A phenylalanine ends the chain of elongation factor 1-beta from Sulfolobales, on a short tail beside strands that mix hydrophobic and charged side chains. Tail and strands together formed the site for the nanobody varied here. Every structure and every effect on binding was computed, and none was measured.

Target sequence: MTDVLVVLKVFPDSDEVNLDNLYTDISSKLPKEYKIIRKETEPIAFGLNALILYVQMPEQTEGGTDNLEEVVNNIQGVSHAEVVGITRLGF

Starting nanobody: EVQLVESGGGLVQPGRSLTLSCAASGFVSSLILMGWYRQAPGKQRELVAAIIDDDPQYADSVKGRFTISRDNAKNSIYLQMNSLRPEDTALYYCAAITTRNVSRRYWGQGTQVTVSS

In silico complex, binder last:
């Protein structure tokens, strides 16, 4: 068994986006194989925070993280999502 | 920084059991994964079992025989190894990943498990 841990930084459209609701929406739209194992917030500016997602997914996922990024980037309230870290859990 | 200390290795006969322990210290609030890896002579290091945010996962070769558990109060994990086989002979390493840098894996010094008649 080999999975990867991906760190995804999600920038909301505005400081009015509720990050708990955003997390729930993202979680509901990801494939079941992508498991969000932890979430955190990181200040970007006063009143604005990024949502940091720690996502476990199969290493052999076609296209790597492309689908994860695409799904999240298309969610209402997301300005931009980017992968900021990745590691193989099986090694 | 996280420091990991393993214990519990030894020489045992096939079919017997051992329990390995690993205690973590340092910046333990940032731990996201703790687990056990092993390396047999001439082989690559391989994942044996890990706990990722309370969810245990196992290599296929040890499912049903090994059980990983965690004691959050002691920042420790345990590996109960039952029905040991000669092919389980390896140096067993405790490993950890923190949210501060998921690309860096912290390792203990390892504890030897030898299964032999």
């Amino acid at each position: 068994m080999t999975d990867v841990l991906v760190v995804l930084k999600v920038f909301p459209d505005s400081d009015e986006v509720n990050l708990d609701n955003l997390y729930t929406d993202i979680s509901s739209k990801l494939p079941k194989e992508y498991k969000i194992i932890r979430k955190e917030t990181e200040p970007i500016a006063f009143g604005l925070n990024a949502l940091i997602l720690y996502v476990q997914m199969p290493e052999q996922t076609e296209g790597g993280t492309d689908n994860l990024e695409e799904v999240v980037n298309n969610i209402q309230g997301v300005s931009h999502a980017e992968v900021v870290g990745i590691t193989r859990l099986g090694f | 920084e996280v420091q990991l200390v393993e214990s519990g290795g030894g020489l045992v006969q096939p079919g017997r059991s051992l329990t390995l322990s690993c205690a973590a210290s340092g910046f333990v609030s940032s731990l996201i994964l703790m687990g056990w890896y092993r390396q047999a002579p001439g082989k690559q290091r391989e994942l044996v079992a890990a706990i990722i945010d309370d969810d245990p996962q196992y290599a296929d070769s040890v499912k049903g025989r090994f059980t990983i558990s965690r004691d959050n109060a002691k920042n420790s994990i345990y590996l109960q190894m039952n029905s040991l086989r000669p092919e389980d002979t390896a140096l067993y390493y405790c490993a950890a990943i923190t949210t501060r840098n998921v690309s860096r894996r912290y390792w203990g010094q390892g504890t030897q498990v030898t299964v032999s008649s």

Each design was compared with the reference, meaning the best design so far. Target residues are always marked as such, and all others belong to the nanobody, whose binding loops are CDR1, CDR2 and CDR3.

Carrying T99S in CDR3, the modelled complex appeared about as stable as the starting one. Threonine had rested against target R38 and Y54, while serine, a methyl group smaller, reached only the tyrosine. Some CDR1 contacts also went, at no evident cost. The reference stayed as it was.

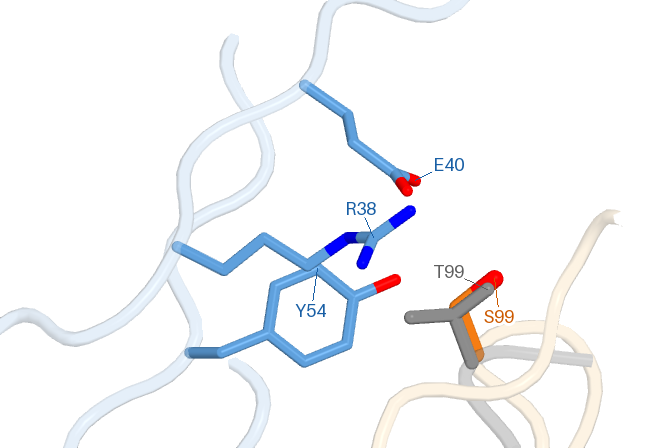
T99S near target R38, E40 and Y54, with the old side chain gray, the new one orange and target residues blue. Here and below, any dashes link polar atoms that lie close in one sampled model; the description keeps to bonds found in a majority of the models.

For D55S in CDR2, the predicted outcome was essentially unchanged affinity. The aspartate had formed a salt bridge with target K35, and serine found no lasting partner. Salt bridges often barely repay the cost of shedding water, which may have applied here. D55 was retained.

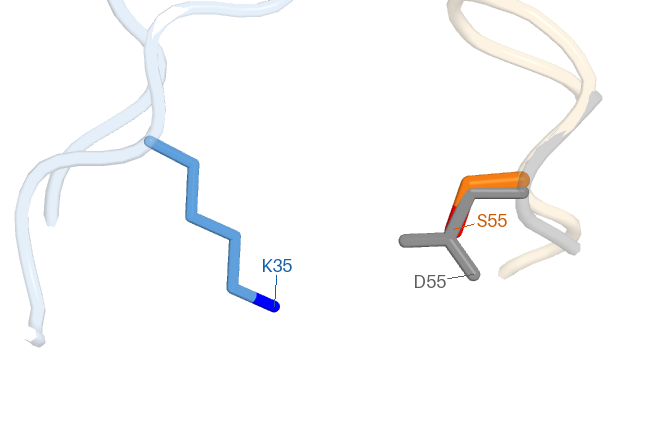
D55S beside target K35.

I97W in CDR3 left the nanobody a far weaker predicted binder. Isoleucine had only grazed target T87 and L89, yet with tryptophan the complex could not be placed reliably. The large ring may have lacked room, though there were no trustworthy contacts to confirm this.

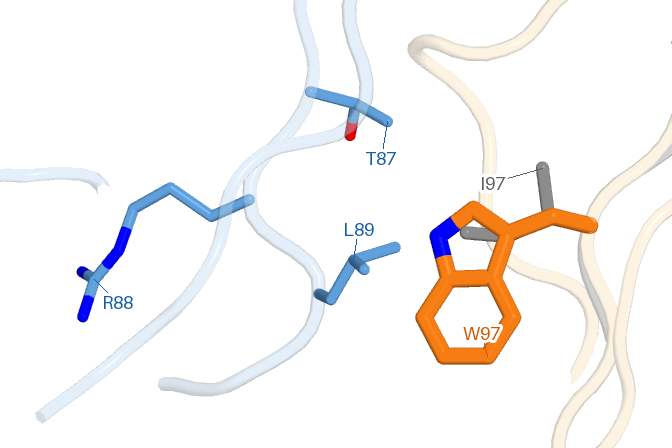
I97W with target T87, R88 and L89.

The thing to know about R105G in CDR3 is that it greatly weakened the predicted interaction. Arginine had hydrogen-bonded to target T87 and to the backbone of target R88 and F91. Glycine gave no dependable binding geometry. It removes polar groups and bulk together while loosening the backbone, so this design alone could not separate those effects.

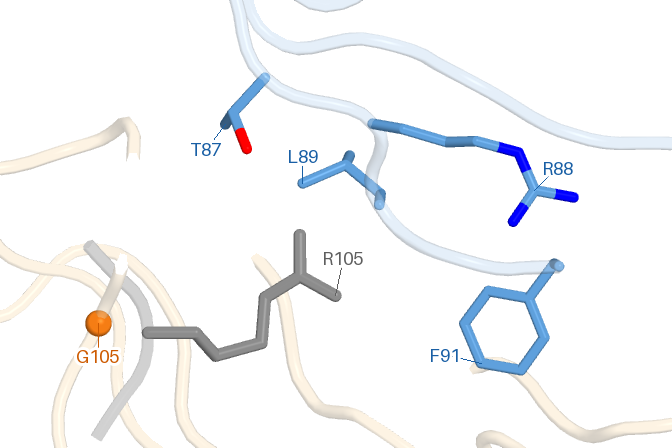
R105G with target T87, R88, L89 and F91.

With L33F in CDR1, the modelled complex appeared more stable than the reference. Both side chains lay against target L89, but the broader aromatic ring plausibly covered it better. Elsewhere, framework L47 gained contact with target F91, and I52 parted from target I37. This design became the reference.

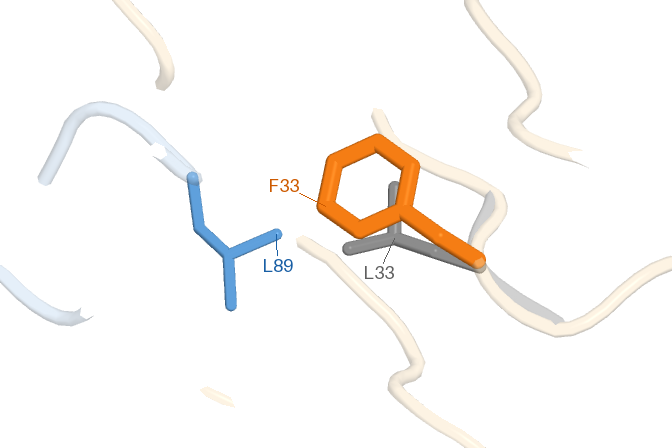
L33F beside target L89.

For A50I in CDR2, the prediction was a loss of affinity. Alanine had brushed target F91, whereas isoleucine leaned on target M1. Despite some new contacts, L47 lost target F91 and D53 lost its salt bridge to target R38, suggesting that the added bulk shifted the fit.

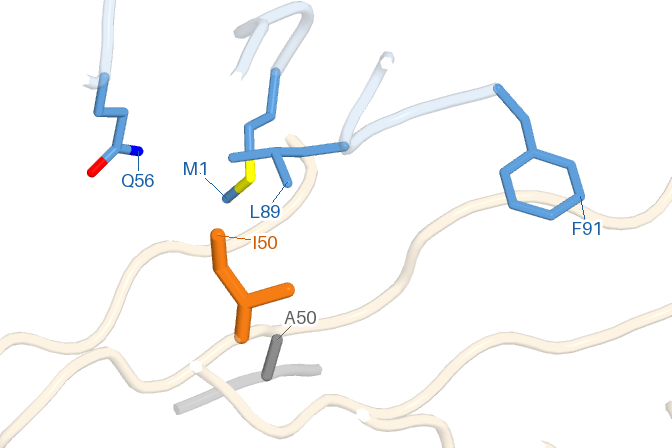
A50I among target M1, Q56, L89 and F91.

R105M made the nanobody a stronger predicted binder and was carried forward. Methionine gave up arginine's hydrogen bonds to target T87 and R88 and only skimmed those residues, but L47, D53 and I97 gained packing against target L89, R38 and L5, respectively. Read alongside glycine, this suggests that a long side chain mattered more here than charge or hydrogen bonding.

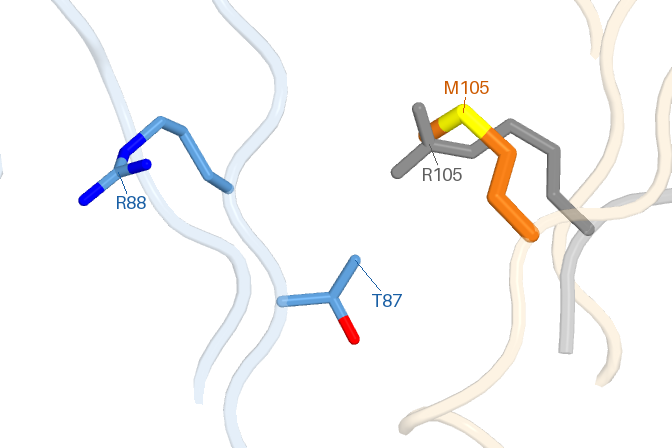
R105M beside target T87 and R88.

T98E in CDR3 strengthened the predicted interaction and joined L33F/R105M in the reference. Neither threonine nor glutamate held a steady contact with the target, so the effect was presumably indirect. S30 and T99 gained hydrogen bonds to target R38, and the T99 backbone gained one to target Y54, while L31 lost its bond to target R38 and some CDR3 packing lapsed. The loops may have settled differently.

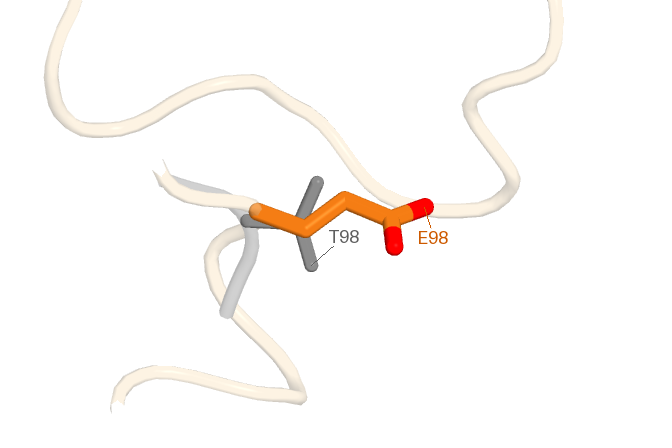
T98E, with no target residue close enough to draw.

Carrying V102M in CDR3, the modelled complex appeared far less stable than the reference. Valine had sat on the hydrophobic patch of target L5, V7 and Y54. Methionine kept these partners and added a backbone hydrogen bond to target T87, but T99 lost its bonds to target R38 and Y54. The longer side chain probably displaced the loop, a reminder that touching the same residues need not mean fitting them equally well.

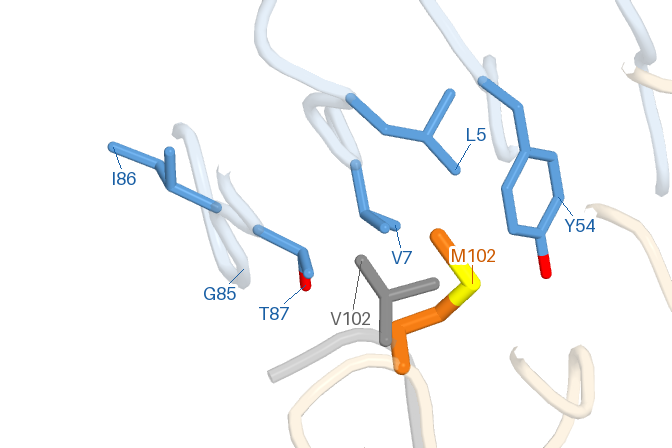
V102M with target L5, V7, Y54 and T87.

For T99S, now on the updated reference, the predicted affinity again hardly moved. Serine kept the packing and backbone hydrogen bond to target Y54 but dropped the bond to target R38, which therefore seemed dispensable. Threonine stayed.

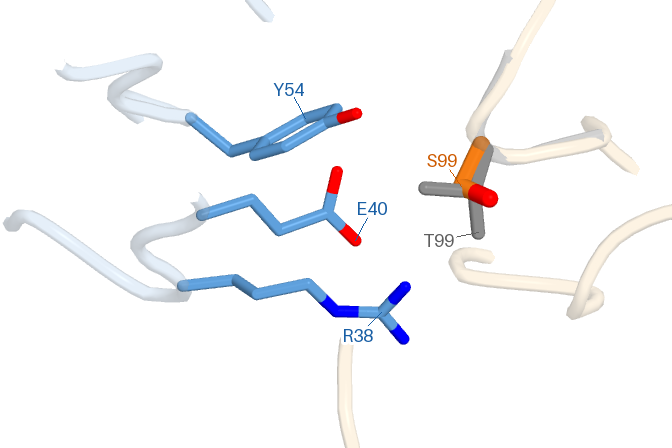
T99S with target R38, E40 and Y54.

T99R left the nanobody about as good a predicted binder and was not adopted. Arginine preserved the contacts with target Y54 and formed a salt bridge to target E40, but it also brought positive charge close to target R38, where threonine had made a hydrogen bond. Attraction and repulsion may have cancelled.

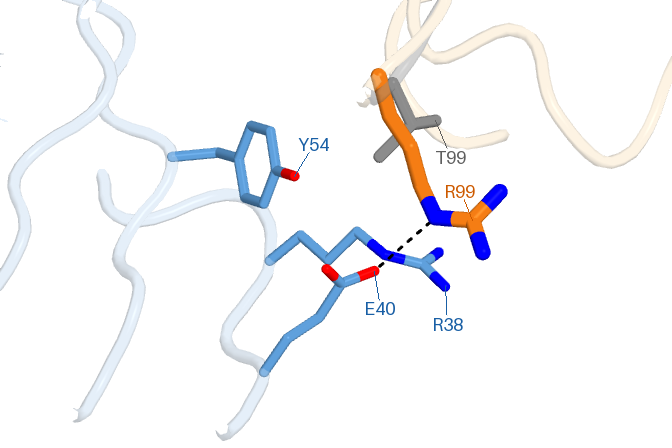
T99R with target R38, E40 and Y54.

The point about I52L in CDR2 is that it left the predicted interaction much as it was. Leucine packed against target I37 and Q56, which isoleucine had only brushed. However, I32 lost target Y54 and V102 lost target L5, so packing seemed to be redistributed with no net benefit. I52 remained.

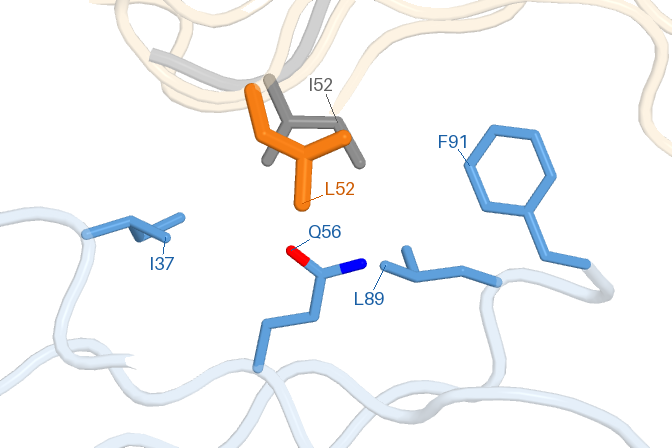
I52L among target I37, Q56, L89 and F91.

With Q57I in CDR2, the modelled complex appeared less stable. Glutamine had hydrogen-bonded to target Q56 and rested against target F91, and isoleucine did neither. L47 and A50 also lost contacts with the target's tail. Glutamine's reach and amide group probably helped hold this edge of the interface together.

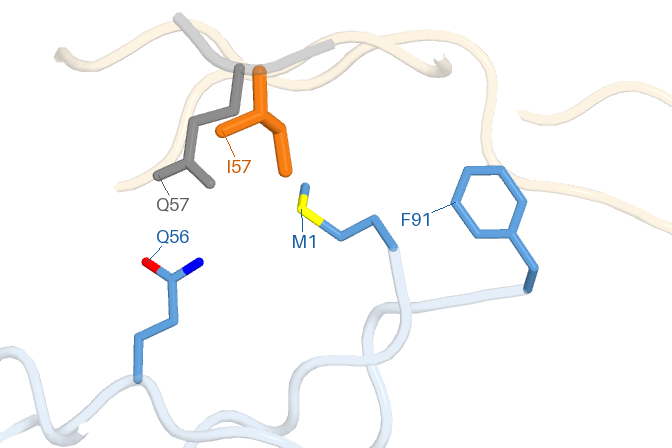
Q57I with target M1, Q56 and F91.

For Y58F in CDR2, the computed outcome was no appreciable change in affinity. Either ring made only glancing contact with target F91, so the tyrosine's hydroxyl apparently contributed little. The reference kept Y58.

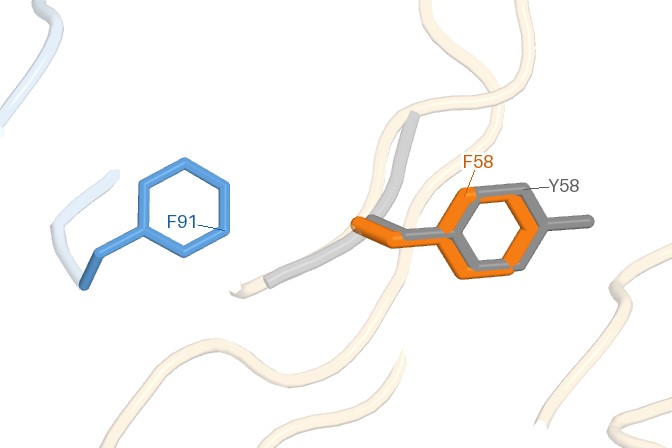
Y58F beside target F91.

I97P left the nanobody a much weaker predicted binder. In the reference, isoleucine packed against target T87, whereas proline yielded no reliable arrangement of the complex. Proline restricts the backbone and removes its amide hydrogen, so it may have distorted the base of CDR3.

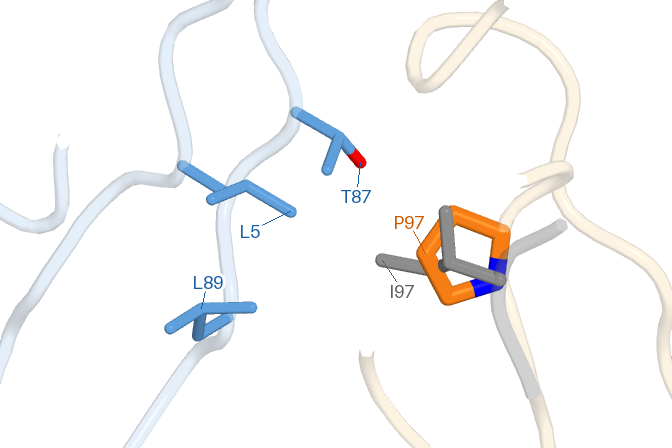
I97P with target L5, T87 and L89.

What mattered about I32M in CDR1 was that it weakened the predicted interaction. Isoleucine had spanned target I37, R38 and Y54. Methionine kept two of these but exchanged target R38 for target L5. A compact, branched side chain seemed better suited to lying against the arginine's nonpolar stem.

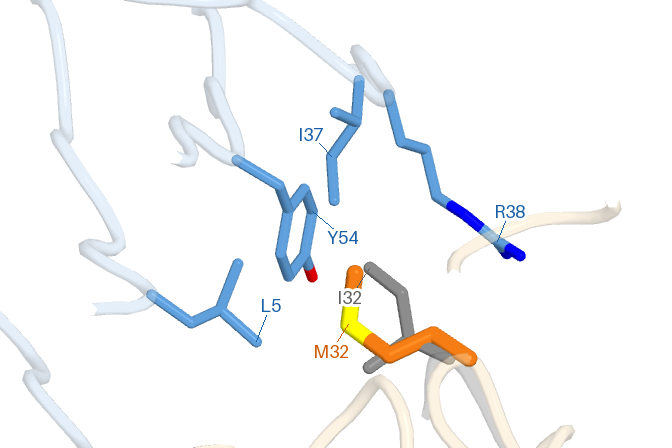
I32M among target L5, I37, R38 and Y54.

Carrying R100F in CDR3, the modelled complex appeared about as stable as the reference. The salt bridge to target E40 disappeared, and phenylalanine made no persistent contact in its place. As with D55, the charge pair seemed to add little. R100 was retained.

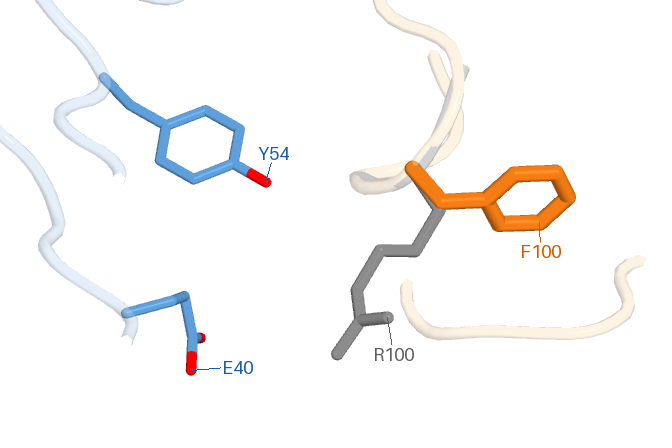
R100F near target E40 and Y54.

For A50Y, the predicted outcome was a large loss of affinity. Alanine had by now nestled against target F91. Tyrosine instead hydrogen-bonded to target D3 and Q56 and touched target L89, while Q57 lost its own bond to target Q56. Together with A50I, this suggested a space that suited a small residue, with new bonds unable to offset the crowding.

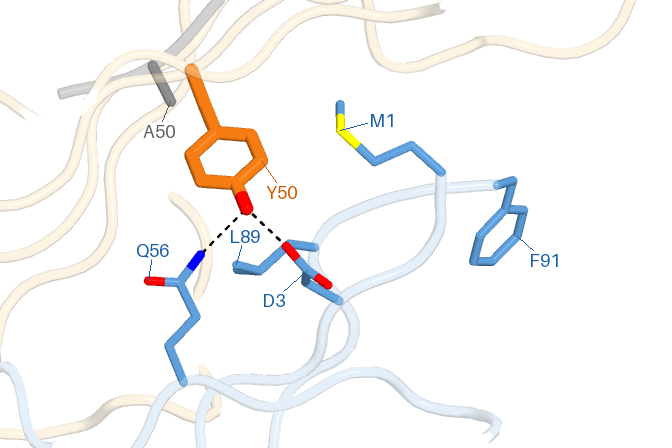
A50Y among target M1, D3, Q56, L89 and F91.

I97M left the nanobody a weaker predicted binder. Both side chains packed against target T87, and the small shifts elsewhere did not clearly explain the loss. Since tryptophan and proline had also fared badly, isoleucine's branched shape and preference for an extended backbone may have supported the loop.

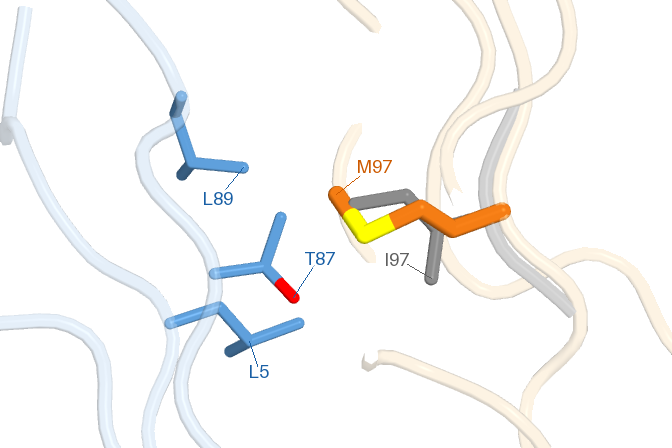
I97M with target L5, T87 and L89.

The best design overall carried L33F/T98E/R105M. It was predicted to bind far better than the starting nanobody, although confidence in its modelled interface was only moderate.

Final nanobody: EVQLVESGGGLVQPGRSLTLSCAASGFVSSLIFMGWYRQAPGKQRELVAAIIDDDPQYADSVKGRFTISRDNAKNSIYLQMNSLRPEDTALYYCAAIETRNVSRMYWGQGTQVTVSS

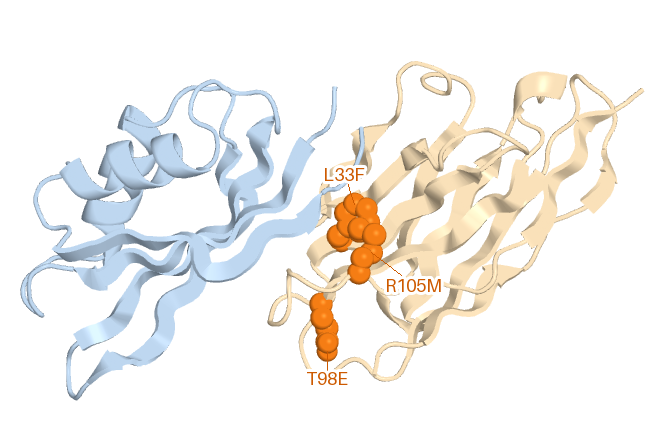
The whole final complex, with the target pale blue, the nanobody pale orange and the side chains that differ from the start as orange spheres.

Against this target, the predictions favored closely fitted hydrophobic contacts. On the strands, that meant compact, branched side chains: I32 against target I37, R38 and Y54, V102 against target L5, V7 and Y54, and I97 against target T87. At the tail, they favored aromatic F33 on target L89, a small A50 beside target F91, and Q57 linking target Q56 and F91. Framework Y37 and L47 also held the tail, and S30 and D53 engaged target R38, but these were never varied. Methionine at nanobody position 105 and glutamate at 98 were preferred despite little or no direct contact.

The predictions were indifferent to the changes tried at nanobody positions 52, 55, 58, 99 and 100, even those that made or broke salt bridges. They argued against added bulk at 50, glycine at 105, isoleucine at 57, tryptophan or proline at 97, and flexible methionine in place of the branched residues at 32, 97 and 102.